Biochemist: The target is a putative acetyltransferase from Halomonadaceae: MLQCRVRGGTSRDIPAMASLWLEASCEAHDFVPDTFWHSQRSAMQEAYLPSAENYIYEQEGDIKGFVSLHEATLAALFVTPMSQNQGIGRALLDHAKSLRPMLELHVYRKNAGAVRFYEVNGFVIVGESEDTHTGEPEWFMRFG

The starting minibinder is: QTLFERLKPIAERLGYSPEDFRRLYNASPQSEDMLRRIAREQGLDPDNLTEEEGLRVIKEFFKYQFQMMGAAR

This is the structural model for those sequences.
């Protein structure tokens, strides 16, 4: 199954995860200027990813996606644009579910695809918030 | 003295790595304001926190910082 290609991330994977995150964010969050995502790369690579619990979906030596956790927070879930809609996101999410009895996340409301993905995968909207960096409205969602 | 510096010893007692707290704090020039806003949103005085109140602020700060990574498909 796709989940058997999921492995723990190491510090060597961090630059590739940051690059993947940047590419996917610029595409999925086009309602936020690309310059914002580029400005956050250093923070992602040097602060967020090193401080998180990371898991990688790898296929033929290439990282195709990753999920990042901190306690009950699903901090990040990204799949390369070229590999989307192949069940990779669900495999990473199922791995996260296997590690936690409950998961919480924030997702931009304008990212309707991600909202639907989480709803189909058992998350429910339990609150509202706003991203203070972009001013974009978010849903607060919970599984479990 | 920043709220960060006052909270650092409390974070260590919670088992939050001082390196992770410093790393996350330094991720944004707005982190000090964020810590203070978190306290106020919980009805707390950022200049007069008990240890238990400080713990709540730290936990919320970590949650908030990881939300910045974004959740996509």
């Amino acid at each position: 199954m796709l989940q058997c290609r999921v492995r723990g991330g190491t510090s060597r994977d961090i630059p590739a995860m940051a690059s993947l995150w940047l590419e996917a964010s610029c595409e999925a969050h086009d309602f936020v200027p690309d310059t914002f995502w580029h400005s956050q790369r250093s923070a992602m690579q040097e602060a967020y990813l090193p401080s998180a619990e990371n898991y990688i979906y790898e296929q033929e030596g290439d990282i195709k996606g990753f999920v990042s956790l901190h306690e009950a927070t699903l901090a990040a879930l990204f799949v390369t644009p070229m590999s989307q809609n192949q069940g990779i996101g669900r495999a990473l999410l199922d791995h996260a579910k296997s590690l936690r009895p409950m998961l919480e996340l924030h997702v931009y409301r304008k990212n309707a695809g991600a909202v639907r993905f989480y709803e189909v995968n058992g998350f429910v909207i339990v609150g509202e918030s706003e991203d203070t960096h972009t001013g974009e409205p978010e849903w607060f969602m919970r599984f479990g | 003295q920043t709220l960060f510096e006052r909270l650092k010893p409390i974070a260590e007692r919670l088992g939050y790595s001082p390196e992770d707290f410093r790393r996350l704090y330094n991720a944004s020039p707005q982190s000090e304001d964020m810590l203070r806003r978190i306290a106020r949103e919980q009805g707390l005085d950022p200049d007069n926190l008990t240890e238990e109140e400080g713990l709540r602020v730290i936990k919320e700060f970590f949650k908030y910082q990881f939300q910045m990574m974004g959740a996509a498909r």

Structural biologist: All the structures and binding outcomes we discuss are computed predictions, not measurements.

Biochemist: Does a binder with histidine in place of Arg23 and glutamine in place of Arg73 gain affinity?

Structural biologist: No, predicted affinity falls. In the binder's second helix, Arg23 lies against target Ala47 and Pro50, while the shorter histidine reaches only Ala47. At the binder's tail, Gln73 trades packing against target Gln84 for a backbone hydrogen bond to it, and meets target Phe117. Either substitution could be responsible, and the starting sequence remains our working design.

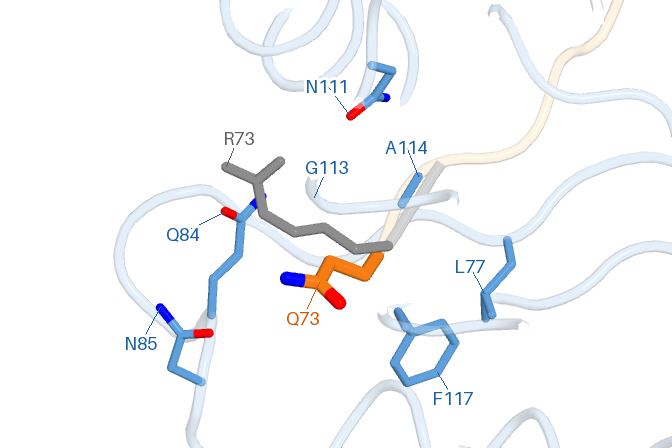
Glutamine (orange) in place of binder Arg73 (gray), with target residues including Gln84 and Phe117 in blue. The close-ups each come from a single predicted structure, whose polar contacts are dashed; the text goes by what most predictions agree on, which may be fewer bonds.

Biochemist: Are alanine in place of Asp20 and serine in place of Met69 likely to make the binder stickier?

Structural biologist: No, it is predicted to be far less sticky, with no reliable bound arrangement. Asp20 normally hydrogen-bonds to target Ser51, and Met69, ending the fourth helix, nestles among target Met44, Tyr48, Leu49, Ala75 and Ala76. Alanine cannot make that bond and serine is small and polar, so both may contribute.

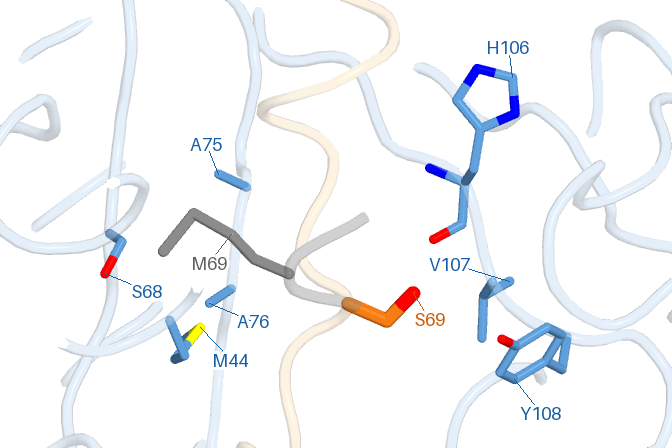
Serine in place of binder Met69, laid onto the working design's pose near target Met44, Ala75 and Ala76.

Biochemist: Does the mutant with phenylalanine in place of Leu24 hold on more tightly?

Structural biologist: Seemingly not; its modelled grip loosens. Leu24, in the second helix, rests on target Tyr48 and Ser51. The ring keeps those and adds target Ala47, but binder Ala27 loses touch with Tyr48. The extra bulk may disturb how this helix sits.

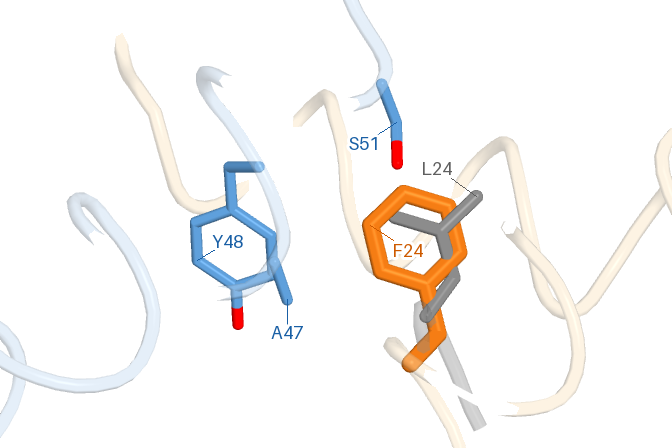
Phenylalanine in place of binder Leu24, beside target Ala47, Tyr48 and Ser51.

Biochemist: Are tyrosine in place of Met69 and isoleucine in place of Ala71 likely to harm binding?

Structural biologist: No, the pair is predicted to be neutral. Tyr69 lies against target Trp21, Met44 and Tyr48, giving up methionine's other packing and the backbone hydrogen bond to Trp21. In the tail, Ile71 loses alanine's contacts with target Leu105 and Tyr118. Gains elsewhere, including a hydrogen bond from binder Tyr16 to target His70, may compensate. Neither substitution is kept.

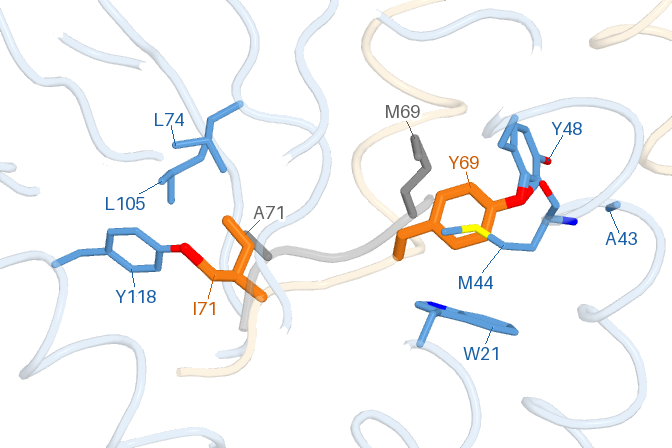
Tyrosine in place of binder Met69 and isoleucine in place of Ala71, with target Trp21, Met44, Tyr48, Leu105 and Tyr118.

Biochemist: Do alanine in place of Pro9 and glycine in place of Ala72 raise affinity?

Structural biologist: Yes, computed affinity improves, and this becomes the working design. Position 9, in the first helix, has no lasting target contact either way. Ala72 touches target Phe78 and pairs its backbone with target Leu77, whereas glycine only brushes them. Binder Leu24 gains target Ala47, and binder Asp20 loses its hydrogen bond to target Ser51. These contacts don't explain the improvement.

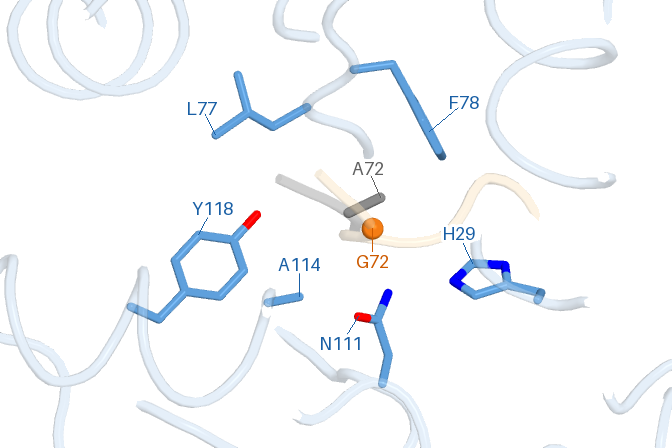
Glycine in place of binder Ala72, near target Leu77, Phe78 and Asn111.

Biochemist: Is serine in place of Phe62 likely to make the binder stickier?

Structural biologist: No, expect it to be far less sticky. Phe62, in the fourth helix, leans on target His70, and with serine the binder has no trustworthy placement. Since nothing else changes, the large ring evidently matters, perhaps by covering the histidine, perhaps also by supporting the binder's fold.

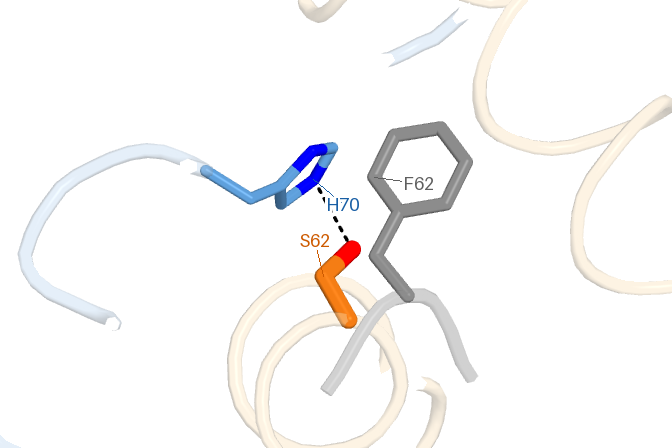
Serine in place of binder Phe62, with target His70.

Biochemist: With leucine in place of Met69 and glutamine in place of Gly72, does it hold on more tightly?

Structural biologist: Seemingly not; the predicted hold weakens. Leucine keeps much of methionine's packing but loses target Leu49 and the backbone hydrogen bond to target Trp21. Gln72 reaches target Ala24 and Phe78 and restores the backbone pairing with Leu77, so added contacts don't guarantee a gain. Branched leucine may fit less well than flexible methionine, but its effect isn't isolated.

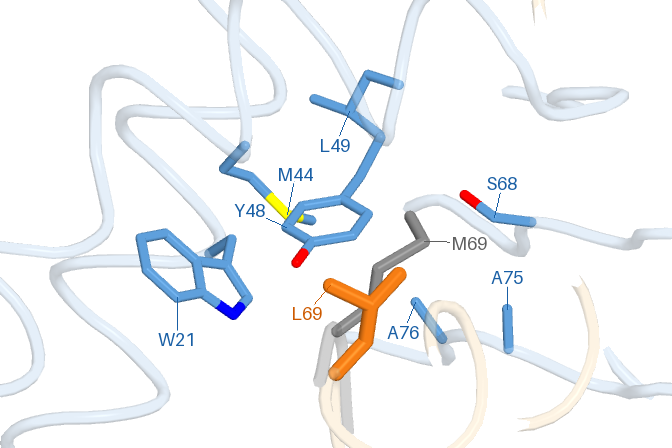
Leucine in place of binder Met69, among target Trp21, Met44, Tyr48 and Leu49.

Biochemist: Would glutamate in place of Phe62 and valine in place of Gln67 be harmful?

Structural biologist: Yes, severely so in the prediction, which yields no dependable complex. A charged group replaces the ring against target His70, and valine cannot reproduce the hydrogen bond from Gln67, further along that helix, to target His106. Given the serine mutant at 62, losing the ring might be enough.

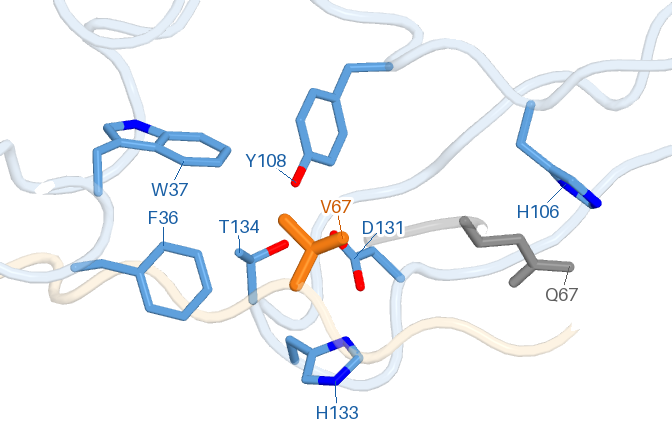
Valine in place of binder Gln67, laid onto the working design's pose near target His106, Asp131 and His133.

Biochemist: Is there an affinity gain from histidine in place of Arg23 with valine in place of Met68?

Structural biologist: No, predicted affinity drops sharply, and the binder's position becomes uncertain. In the working design, Arg23 spans target Glu46, Ala47 and Pro50 and hydrogen-bonds to Ser51. Binder Met68 extends from the fourth helix to target Phe36, Trp37, Gln40, Tyr48 and His133. Both replacements are shorter and plausibly cannot bridge those surfaces.

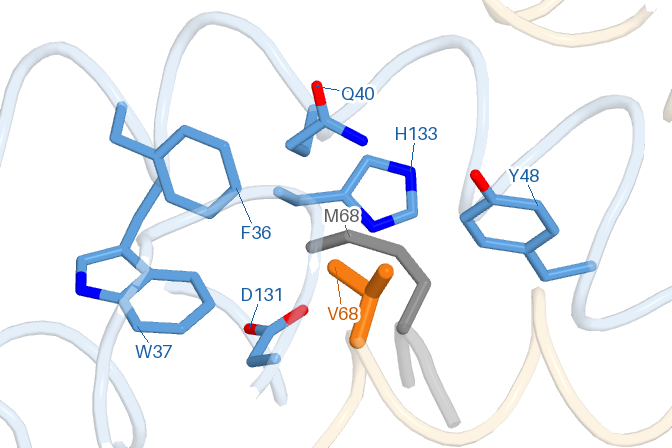
Valine in place of binder Met68, with target Phe36, Trp37, Gln40, Tyr48 and His133.

Biochemist: Should valine in place of Ala71 make it stickier?

Structural biologist: No, predicted binding is about unchanged, so alanine stays. Valine retains target Leu105 and Tyr118 and adds Leu74, Ala76 and Val107, but the backbone hydrogen bond to Tyr118 goes. The neighboring tail residues gain hydrogen bonds, with no evident net benefit.

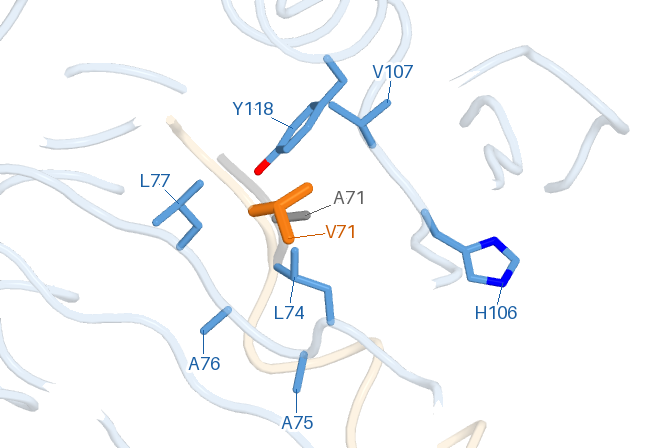
Valine in place of binder Ala71, among target Leu74, Ala76, Val107 and Tyr118.

Biochemist: Does phenylalanine in place of Leu7 tighten the grip?

Structural biologist: Seemingly not; the modelled grip stays similar. Neither side chain at this first-helix position engages the target consistently, although binder Asp20 recovers its hydrogen bond to target Ser51. The working design keeps leucine.

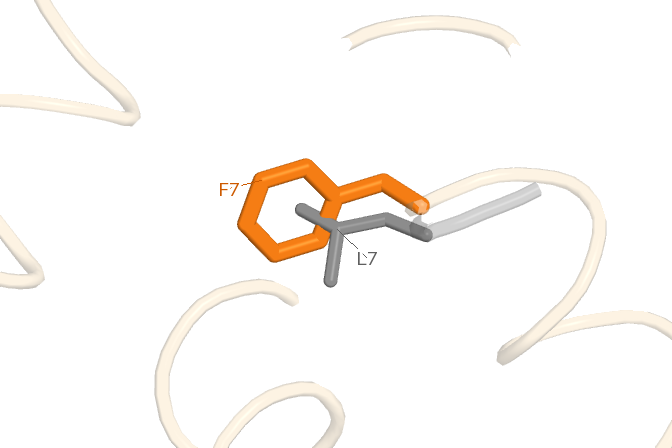
Phenylalanine in place of binder Leu7, with no target residue near enough to show.

Biochemist: Are arginine in place of Gln67 and phenylalanine in place of Arg73 likely to hurt binding?

Structural biologist: No, they are predicted to help, and both enter the working design. Arg67 still lies against target His106, but exchanges the hydrogen bond there for one to the target's Glu130 backbone and a salt bridge with Glu138. Where Arg73 hydrogen-bonds to target Gln84, Phe73 does so through backbone, settles against target Leu77, Val79, Gly89 and Phe117, and pairs backbones with Leu77. Charge pairing and burial of a nonpolar ring could both contribute.

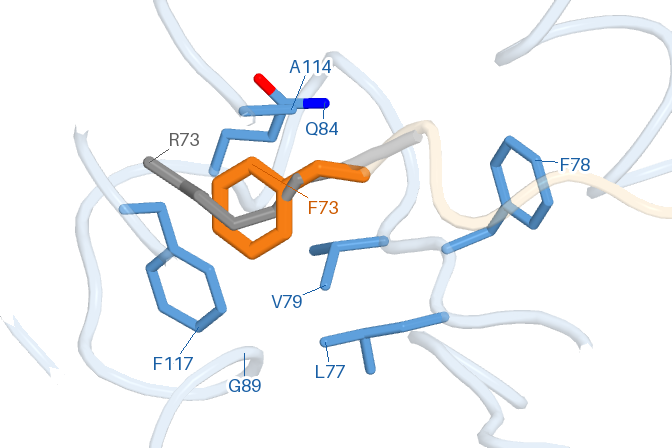
Phenylalanine in place of binder Arg73, among target Leu77, Val79, Gln84, Gly89 and Phe117.

Biochemist: Do asparagine in place of Tyr16 and tryptophan in place of Phe73 increase affinity?

Structural biologist: No, they reduce computed affinity. Tyr16, in a binder loop, hydrogen-bonds to target Glu71, while the shorter asparagine finds no regular partner. Trp73 keeps the backbone pairing with target Leu77 but loses phenylalanine's packing, possibly because it is too large. Either loss could matter.

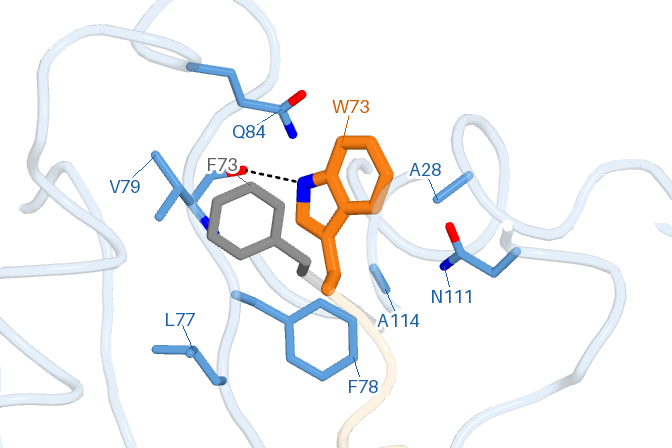
Tryptophan in place of binder Phe73, near target Leu77, Val79 and Gln84.

Biochemist: Is alanine in place of Gln65 likely to make the binder stickier?

Structural biologist: Yes, it is predicted to be stickier, and alanine is carried forward. Gln65 rests against target Tyr48, which alanine only grazes, so contacts offer no clear explanation. Alanine favors helices and might steady the fourth helix, or it might spare a polar amide from partial burial.

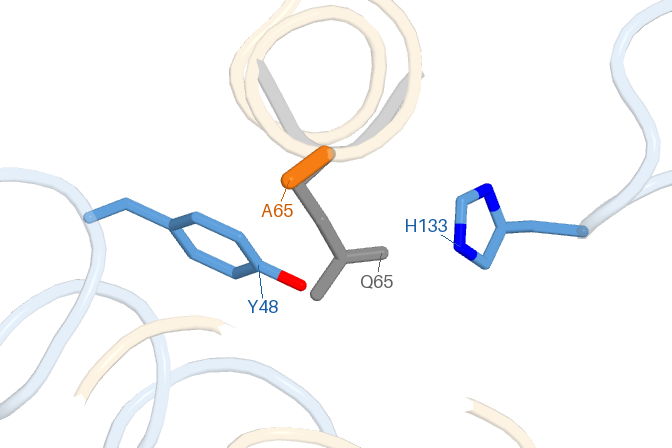
Alanine in place of binder Gln65, with target Tyr48 and His133.

Biochemist: Does the mutant with histidine in place of Phe62 and leucine in place of Ala71 hold on more tightly?

Structural biologist: Seemingly not; its predicted grip slackens. His62 still meets target His70, though with a smaller, more polar ring. Leu71 adds nonpolar contacts, and its backbone hydrogen bond moves from target Tyr118 to His29. Binder Tyr16, Arg23 and Leu24 each lose some packing, suggesting a shift that either substitution could cause.

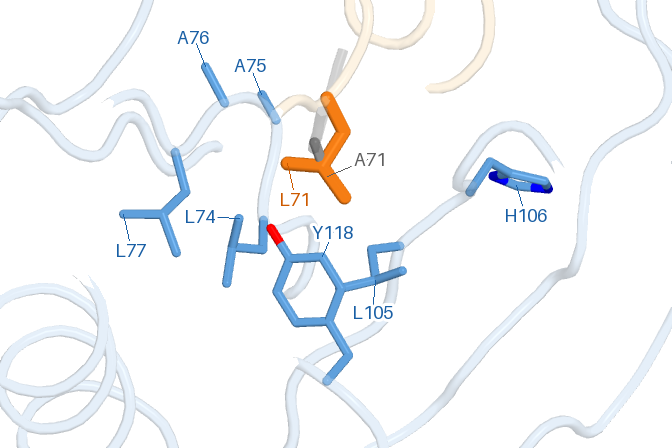
Leucine in place of binder Ala71, among target Ala76, Leu77, Leu105 and Tyr118.

Biochemist: Is asparagine in place of Phe62, together with methionine in place of Phe73, likely to be harmful?

Structural biologist: Yes, the expected harm is large. Asn62 scarcely reaches target His70. Met73 keeps target Leu77 and Phe117 and adds Ala114, but loses Gly89 and the backbone pairing with Leu77. The result fits a need for phenylalanine at 62, though the tail may share the blame.

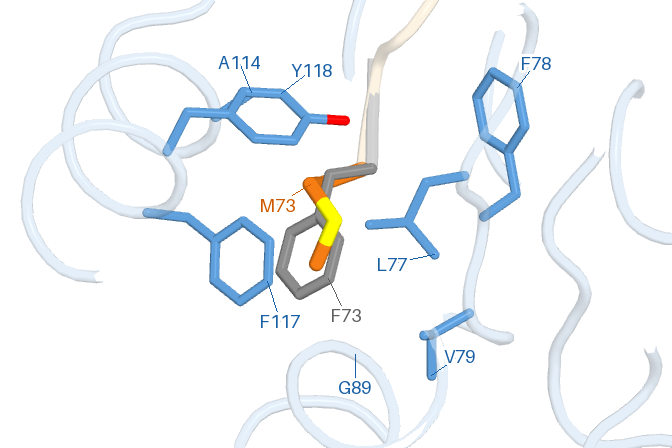
Methionine in place of binder Phe73, near target Leu77, Gly89, Ala114 and Phe117.

Biochemist: Is proline in place of Ala71 a gain-of-affinity substitution?

Structural biologist: No, modelled affinity is about the same, and it isn't kept. Proline preserves the packing against target Leu105 and Tyr118 and the backbone hydrogen bond to Tyr118, and adds target His106. The tail apparently tolerates a rigid residue here.

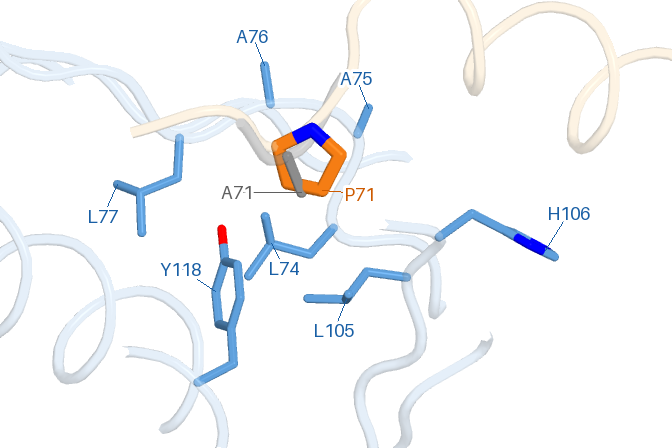
Proline in place of binder Ala71, beside target Leu105, His106 and Tyr118.

Biochemist: Which design comes out best overall?

Structural biologist: The one with alanine in place of Pro9 and of Gln65, arginine in place of Gln67, glycine in place of Ala72 and phenylalanine in place of Arg73. It is predicted to bind far better than the start, with a confidently modelled interface: QTLFERLKAIAERLGYSPEDFRRLYNASPQSEDMLRRIAREQGLDPDNLTEEEGLRVIKEFFKYAFRMMGAGF

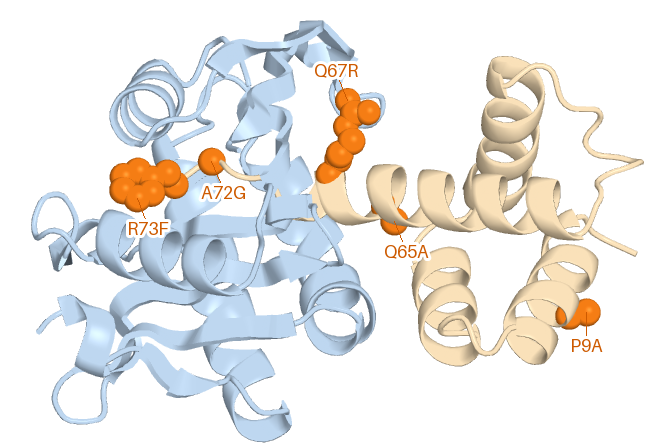
The final complex, with the target pale blue, the binder pale orange and side chains that differ from the start as orange spheres.

Biochemist: So what does this target want from a binder?

Structural biologist: The predictions favor an interface built around the binder's fourth helix and tail. The clearest preference is phenylalanine at 62, against target His70. Paired substitutions suggest long, flexible methionines at 68 and 69 around target Tyr48, arginine at 67 near target Glu138, and phenylalanine at 73 against target Leu77 and Phe117. Alanine is favored at 65 and suffices at 71, while the backbones of binder Gly70 and Phe73 pair with target Ala75 and Leu77, respectively. Binder Tyr16, Arg23 and Leu24 add support.

The predictions argue against replacing Phe62 with polar residues or putting a bulky ring at 24. With less certainty, since those changes come in pairs, they also disfavor shorter side chains at 16, 23, 68 and 69, and tryptophan at 73.